# Side chains at the interface of a minibinder and an OsmC family protein

The starting design was a helical minibinder of 69 residues, and its target was an OsmC family protein from Flavobacteriales.

Target sequence: MKVELTRTDHLFQFDVTSENHSVKVTANPAMSAPDAVGFRPMELLLSSLASCLSIDVLNILYKQRQKVESFAVKVEGTRSDQIPSVFTQIELQFELHGEIENAKIQRAIDLGLERYCSVYHSLSPSIRVECSYSLNA

Starting binder: GERERRRREIRERIRENIREHYRQIAIYGDLYEDFKAEGDEEKFREFLEDFIKDYRYYTRMIEILEALL

Predicted complex (target, then binder):
């Protein structure tokens, strides 16, 4: 697995490319050009955790024969006041609609987080990751 | 050369498919006890059929890639 990062302005905007896909990345607005766009590095970390865990949860729900009609997740990270300002806690709130049993959702989240999520298991164990969900709300 | 690069890429794809195959088997293993405990024989049969289908799928994908080496 390989990625390349190329600076695309004279400050802190980048393209990050993997084979045929790219995403824009930028620094804090105070350091960036006024028209710079992109995810911040810490936002990409949240996005990678959310997407990796979501793939696991959906895969397990499908194997449990649950019918998922819509799926979203809201992610919020809390950073320390130290330097470097690491995440100390990450909260994920899953929002599901469909013909799904509550016990199946909880099982899928637990299995995904504890055993299968490669991104979670690549992170510092000091980060507290907490998950919750709503069904058909 | 290009031939060596292509073979290296195919071997990496084989490794990725093997990892995913083992991962899917492990998930089916974790869910096996859940379905068994529920006691619904038809749902358990469907679960086992899904497992066999996925097992054959990944095995076939690995075989296809190996044939390209």
């Amino acid at each position: 697995m390989k990625v390349e990062l190329t600076r695309t302005d004279h400050l802190f905007q980048f393209d990050v490319t993997s084979e045929n896909h790219s995403v824009k990345v930028t620094a804090n607005p105070a350091m960036s050009a006024p028209d710079a766009v992109g995810f911040r590095p810490m936002e990409l970390l949240l996005s990678s955790l959310a997407s990796c865990l979501s793939i696991d949860v959906l895969n397990i729900l499908y194997k449990q024969r649950q019918k998922v009609e819509s799926f979203a997740v809201k992610v919020e990270g809390t950073r320390s006041d130290q330097i470097p300002s690491v995440f100390t806690q990450i909260e994920l709130q899953f929002e599901l609609h469909g013909e799904i049993e509550n016990a199946k959702i909880q099982r899928a989240i637990d299995l995904g987080l504890e055993r299968y999520c490669s991104v979670y298991h690549s992170l510092s164990p000091s980060i507290r990751v907490e998950c919750s969900y709503s069904l058909n709300a | 050369g290009e031939r060596e690069r292509r073979r290296r890429e195919i071997r990496e794809r084989i490794r990725e498919n093997i990892r995913e195959h083992y991962r899917q088997i492990a998930i089916y293993g974790d869910l096996y006890e859940d379905f068994k405990a529920e006691g619904d024989e038809e749902k358990f049969r469907e679960f086992l059929e899904d497992f066999i289908k996925d097992y054959r799928y990944y095995t076939r994908m690995i075989e296809i890639l190996e044939a390209l080496l």

All structures were computed, and every effect on binding was judged from a predicted interface rather than measured.

Binder helix 1 laid Ile27 and Leu31 against a patch formed by target Ile60, Lys63, Gln64 and Tyr116. Nearby, binder Arg23, Asp30, Asp34 and Glu38 formed salt bridges with target Asp56, Arg115, Arg107 and Lys104, respectively. Acidic residues on binder helix 2 met target Lys63 and Arg65. Each mutant was compared with the parent sequence, meaning the best design up to that point.

## 1. Arg5Glu

Binder Arg5, on helix 1, had no steady target contact. Scored against the target, Arg5Glu showed no change in predicted affinity and was not kept. Glutamate found no partner either, which probably explained why the charge reversal was tolerated.

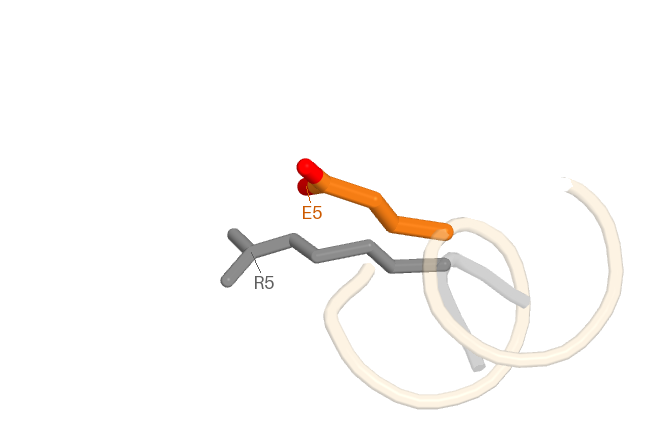
Arg5Glu is shown with the old side chain gray and the new one orange; target residues, otherwise blue, were too distant to draw. Dashes in these pictures mark polar contacts in a single prediction; the text follows the consensus of the predictions, so the two can differ.

## 2. Phe35Gln

Binder Phe35, on helix 1, rested against target Gln64. The Phe35Gln mutant was predicted to retain the affinity of the parent sequence, which stayed in place. Glutamine only grazed target Lys63, Gln64 and Lys104, suggesting that the ring's packing had contributed little.

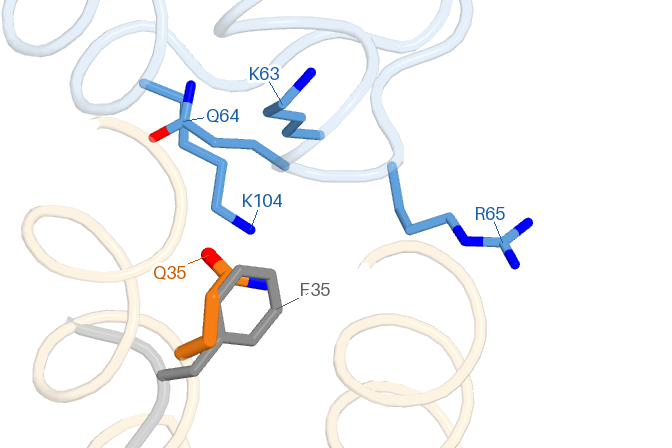
Phe35Gln is shown with target Lys63, Gln64, Arg65 and Lys104.

## 3. Gln24Asn

Binder Gln24, on helix 1, hydrogen-bonded to target Asn59 and Lys63. With Gln24Asn introduced, the computed verdict for binding was improvement, and this mutant became the parent sequence. Asparagine gave up the Asn59 bond but both bonded to and packed against Lys63. An amide one methylene shorter may have fitted that lysine more snugly.

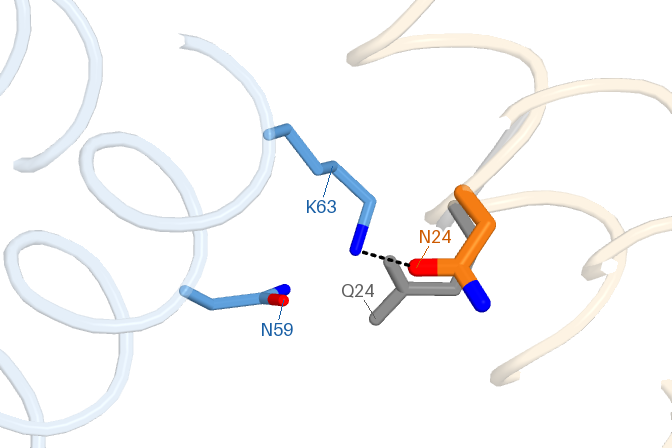
Gln24Asn is shown with target Asn59 and Lys63.

## 4. Arg13Lys/Glu38Ala

On binder helix 1, Arg13 had no stable partner, while Glu38 formed a salt bridge with target Lys104. The prediction classed Arg13Lys/Glu38Ala as affinity-reducing, and the pair was dropped. Neither new residue engaged the target. The lost salt bridge was the likelier cause, although this mutant could not separate the two replacements.

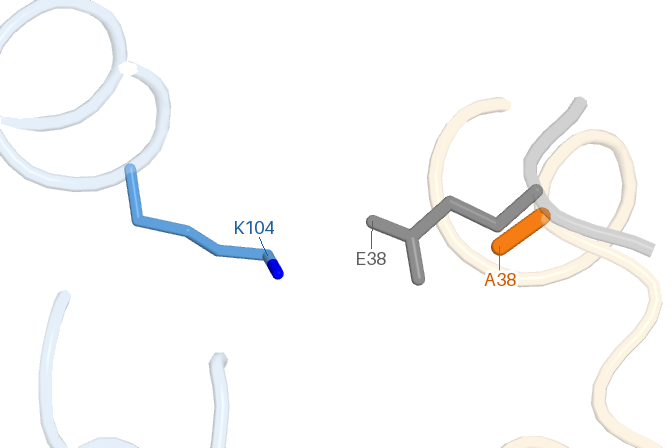
Glu38Ala is shown with target Lys104.

## 5. Leu31Ala/Glu46Gln

Binder Leu31 nestled against target Ile60, Lys63 and Gln64, and Glu46 on helix 2 paired with target Arg65. Compared with the parent sequence, Leu31Ala/Glu46Gln produced far looser predicted binding and was discarded. The binder could not be placed reliably, so its contacts were unknown. Lost nonpolar bulk, lost charge or both could have been responsible.

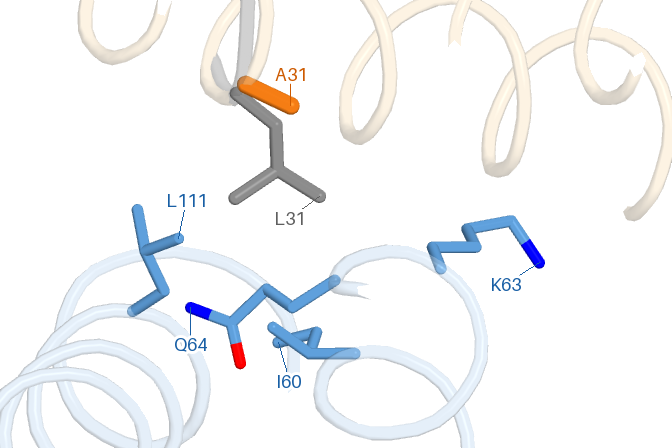
Leu31Ala, laid onto the earlier design's pose, is shown with target Ile60, Lys63, Gln64 and Leu111.

## 6. Asp50Gln

Here the replacement was Asp50Gln, at a helix 2 residue that formed a salt bridge with target Arg65. Modelled binding was diminished, and the parent sequence stood. Glutamine scarcely reached Arg65, and binder Glu46 also lost its hold on that residue. Removing one charge apparently loosened both contacts.

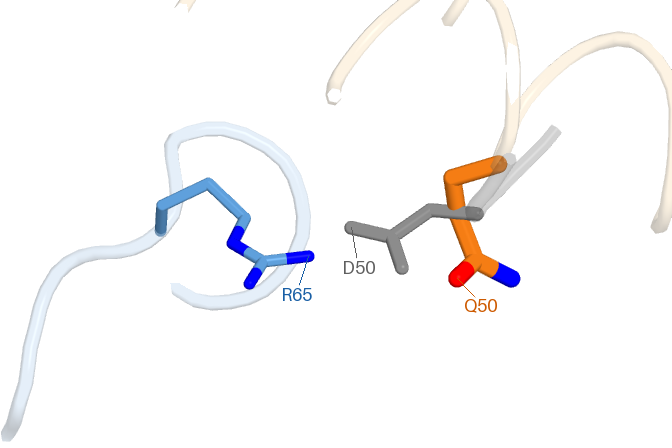
Asp50Gln is shown with target Arg65.

## 7. Arg23Leu/Asp30Trp

On binder helix 1, Arg23 paired with target Asp56 and leaned on Tyr116. Binder Asp30 paired with target Arg115, touched Leu111, hydrogen-bonded to Tyr116 and shared a backbone hydrogen bond with Arg107. Arg23Leu/Asp30Trp showed a large loss in predicted affinity and was rejected. No trustworthy arrangement of the complex emerged. Two salt-bridging residues had become hydrophobic, and tryptophan may also have crowded its site, but neither replacement could be blamed alone.

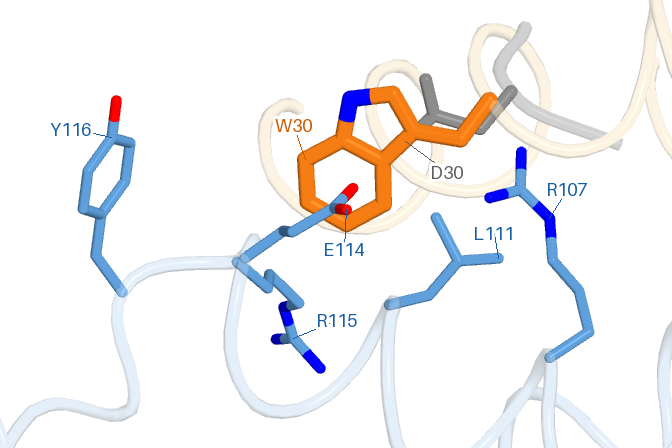
Asp30Trp is shown with target Arg107, Leu111, Glu114, Arg115 and Tyr116.

## 8. Asp30Glu

Asp30Glu lengthened the binder acid that sat among target Arg107, Leu111, Arg115 and Tyr116. The mutant was predicted to lose affinity, so aspartate stayed. Glutamate formed salt bridges with both arginines, but binder Ala26 and Ile27 lost their backbone hydrogen bonds to target Tyr116. The extra length probably disturbed the seating of that tyrosine, outweighing the added salt bridge.

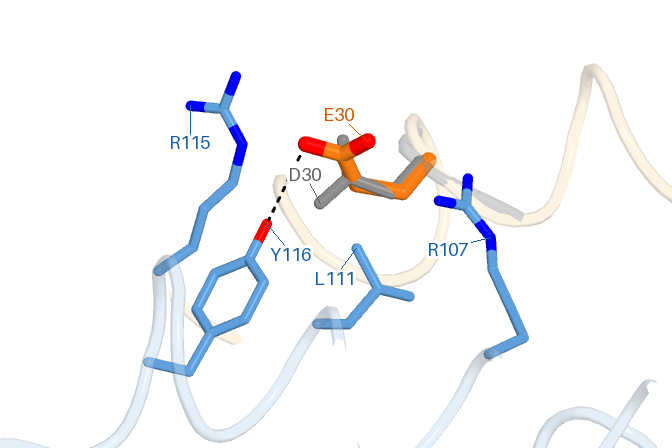
Asp30Glu is shown with target Arg107, Leu111, Arg115 and Tyr116.

## 9. Glu38Gln

Glu38Gln put an amide in place of the helix 1 acid paired with target Lys104. The computed verdict for binding was impairment, and the replacement was set aside. Glutamine merely brushed the lysine. Because size was nearly unchanged, charge seemed to be what mattered, consistent with the earlier mutant containing Glu38Ala.

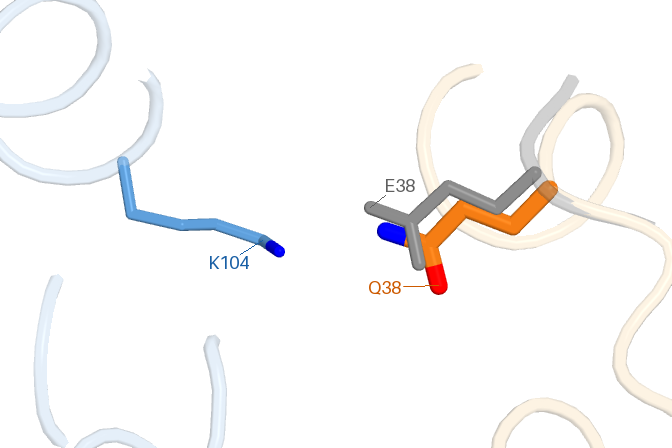
Glu38Gln is shown with target Lys104.

## 10. Glu63Ala

Binder Glu63, on helix 2, made no lasting target contact. Glu63Ala was predicted to be affinity-neutral and was not carried forward. Alanine likewise stayed clear of the target, and although binder Arg23 stopped leaning on target Tyr116, this apparently cost little.

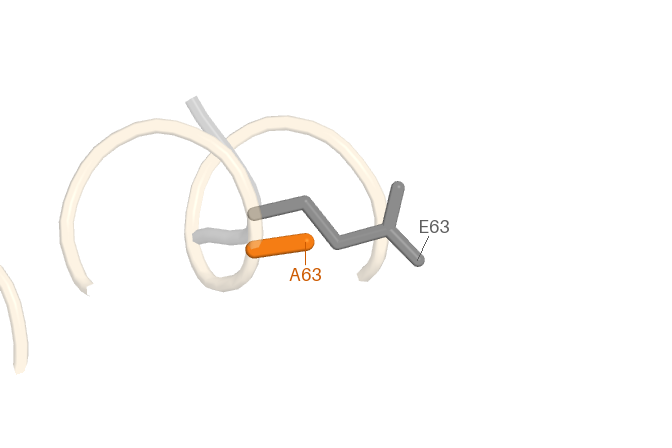
Glu63Ala is shown with no target residue near enough to draw.

## 11. Lys43Glu/Asp50Gln

On binder helix 2, Lys43 had no regular partner, while Asp50 paired with target Arg65. Relative to the parent sequence, Lys43Glu/Asp50Gln produced tighter predicted binding, and both replacements were kept. Glu43 formed a salt bridge with Arg65, while Gln50 hydrogen-bonded to that arginine and to the backbone of target Tyr62, against which it also packed. Binder Asp54 gained a hydrogen bond to Tyr62 too.

Asp50Gln alone had been unfavorable in the same parent sequence. Glu43 therefore probably restored an acidic partner for Arg65, letting glutamine make useful bonds of its own.

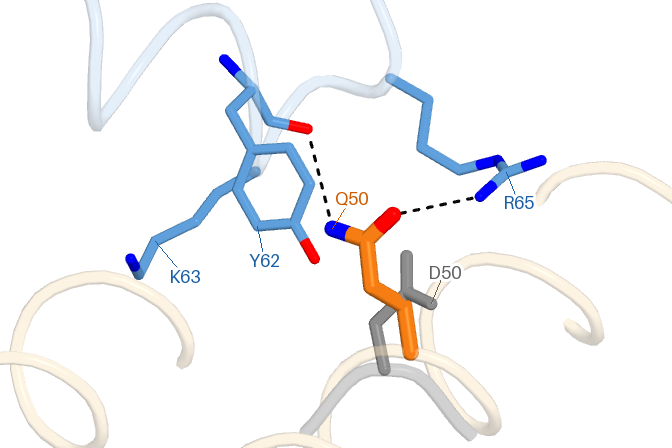
Asp50Gln is shown with target Tyr62, Lys63 and Arg65.

## 12. Phe35Lys/Gln50Met

Binder Phe35 now lay against target Gln64 and Arg65, and binder Gln50 bonded to target Tyr62 and Arg65. When Phe35Lys/Gln50Met was examined, modelled binding was diminished, and the pair was dropped. Lys35 sat near the like charge of target Lys104. Met50 packed against target Tyr62, Lys63 and Arg65 without hydrogen bonds, and binder Asp54 lost its bond to Tyr62. Repulsion and missing hydrogen bonds were both plausible causes.

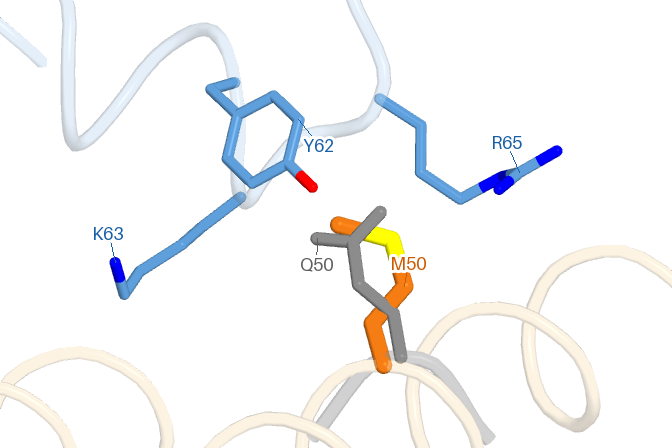
Gln50Met is shown with target Tyr62, Lys63 and Arg65.

## 13. Leu31Gln

Binder Leu31 still rested on target Ile60, Lys63 and Gln64. Scored against the target, Leu31Gln gave a large loss in computed affinity and was discarded. No dependable binding pose was found. This single replacement suggested that leucine was a hydrophobic anchor, for which a polar amide of similar size could not substitute.

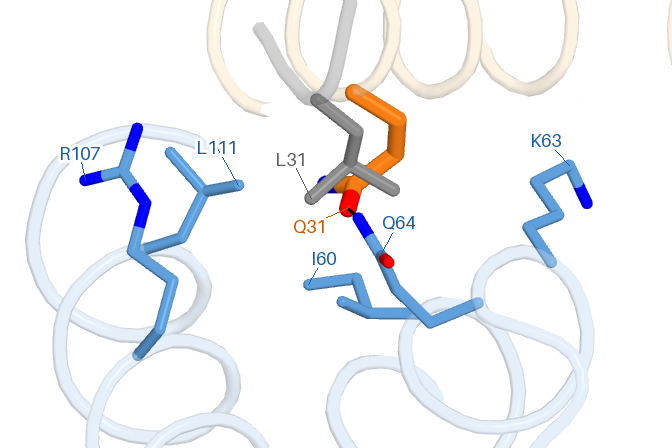
Leu31Gln is shown with target Ile60, Lys63, Gln64, Arg107 and Leu111.

## 14. Phe47Leu

Binder Phe47, on helix 2, only skimmed target Lys63 and Arg65. The Phe47Leu mutant was predicted to lose a great deal of affinity, so phenylalanine stayed. Leu47 still grazed Lys63 and some contacts formed elsewhere, but binder Leu31 lost its packing against target Ile60 and Lys63. The slight direct contacts did not explain the result; the ring may have supported the helices so that Leu31 could seat.

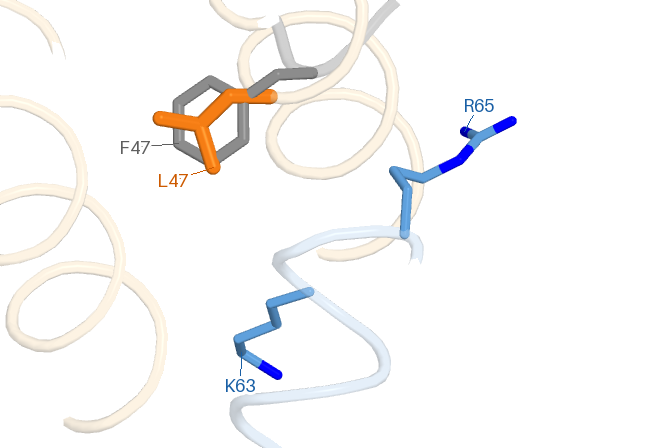
Phe47Leu is shown with target Lys63 and Arg65.

## 15. Ile27Gln/Leu31Tyr

Binder Ile27 lay against target Ile60, Lys63 and Tyr116, sharing the first two with binder Leu31. With Ile27Gln/Leu31Tyr introduced, the predicted verdict was severely impaired binding, and the pair was rejected. Gln27 hydrogen-bonded to Lys63 and Tyr31 touched all three target residues, but the binder shifted, and its Arg23 lost the salt bridge to target Asp56. Added polarity at 27, added bulk at 31 or both may have displaced the helix.

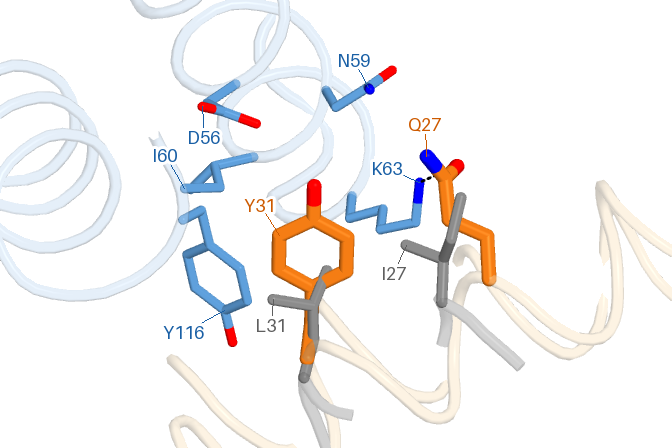
Ile27Gln/Leu31Tyr is shown, with the old binder laid onto the new pose, beside target Asp56, Asn59, Ile60, Lys63 and Tyr116.

## 16. His21Tyr

Binder His21, on helix 1, had no persistent target contact. The prediction classed His21Tyr as affinity-enhancing, and it was kept. Tyrosine had no steady partner either. Elsewhere, binder Glu9 paired with target Lys2 and binder Asn24 bonded to target Asn59, while a few other contacts lapsed. The contacts gave no clear explanation, and the effect may have been indirect.

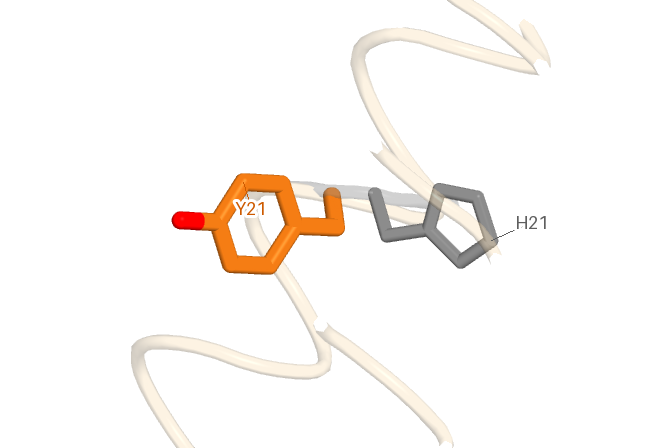
His21Tyr is shown with no target residue near enough to draw.

## The final design and what the target favored

The best design carried His21Tyr/Gln24Asn/Lys43Glu/Asp50Gln and was predicted to bind far better than the starting design.

Final binder: GERERRRREIRERIRENIREYYRNIAIYGDLYEDFKAEGDEEEFREFLEQFIKDYRYYTRMIEILEALL

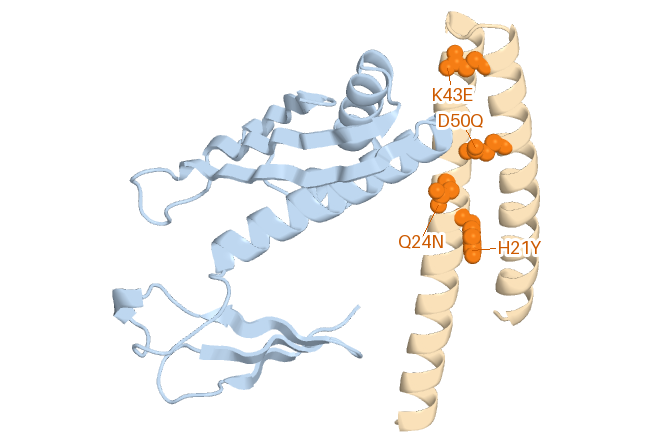
The final complex is shown with the target pale blue, the binder pale orange and the replaced side chains as orange spheres.

The predictions favored a nonpolar center on binder helix 1, with leucine at 31 and probably isoleucine at 27, apparently supported by Phe47. Beside it they favored short polar side chains: Asn24 against target Lys63, and Asp30 against target Arg115 and Tyr116. Binder Arg23 and Asp34 retained their salt bridges, though neither was varied alone, and tyrosine was preferred at 21 for unclear reasons.

Toward the target's basic edge, the predictions favored glutamate at binder position 38, and Glu43 together with Gln50. Individual pairings were fluid: in the final model Glu43 had taken over target Lys104 from Glu38. The changes to avoid, by these predictions, were a polar residue at 31, a longer acid at 30, a smaller residue at 47, and removal of an interface acid without another to compensate.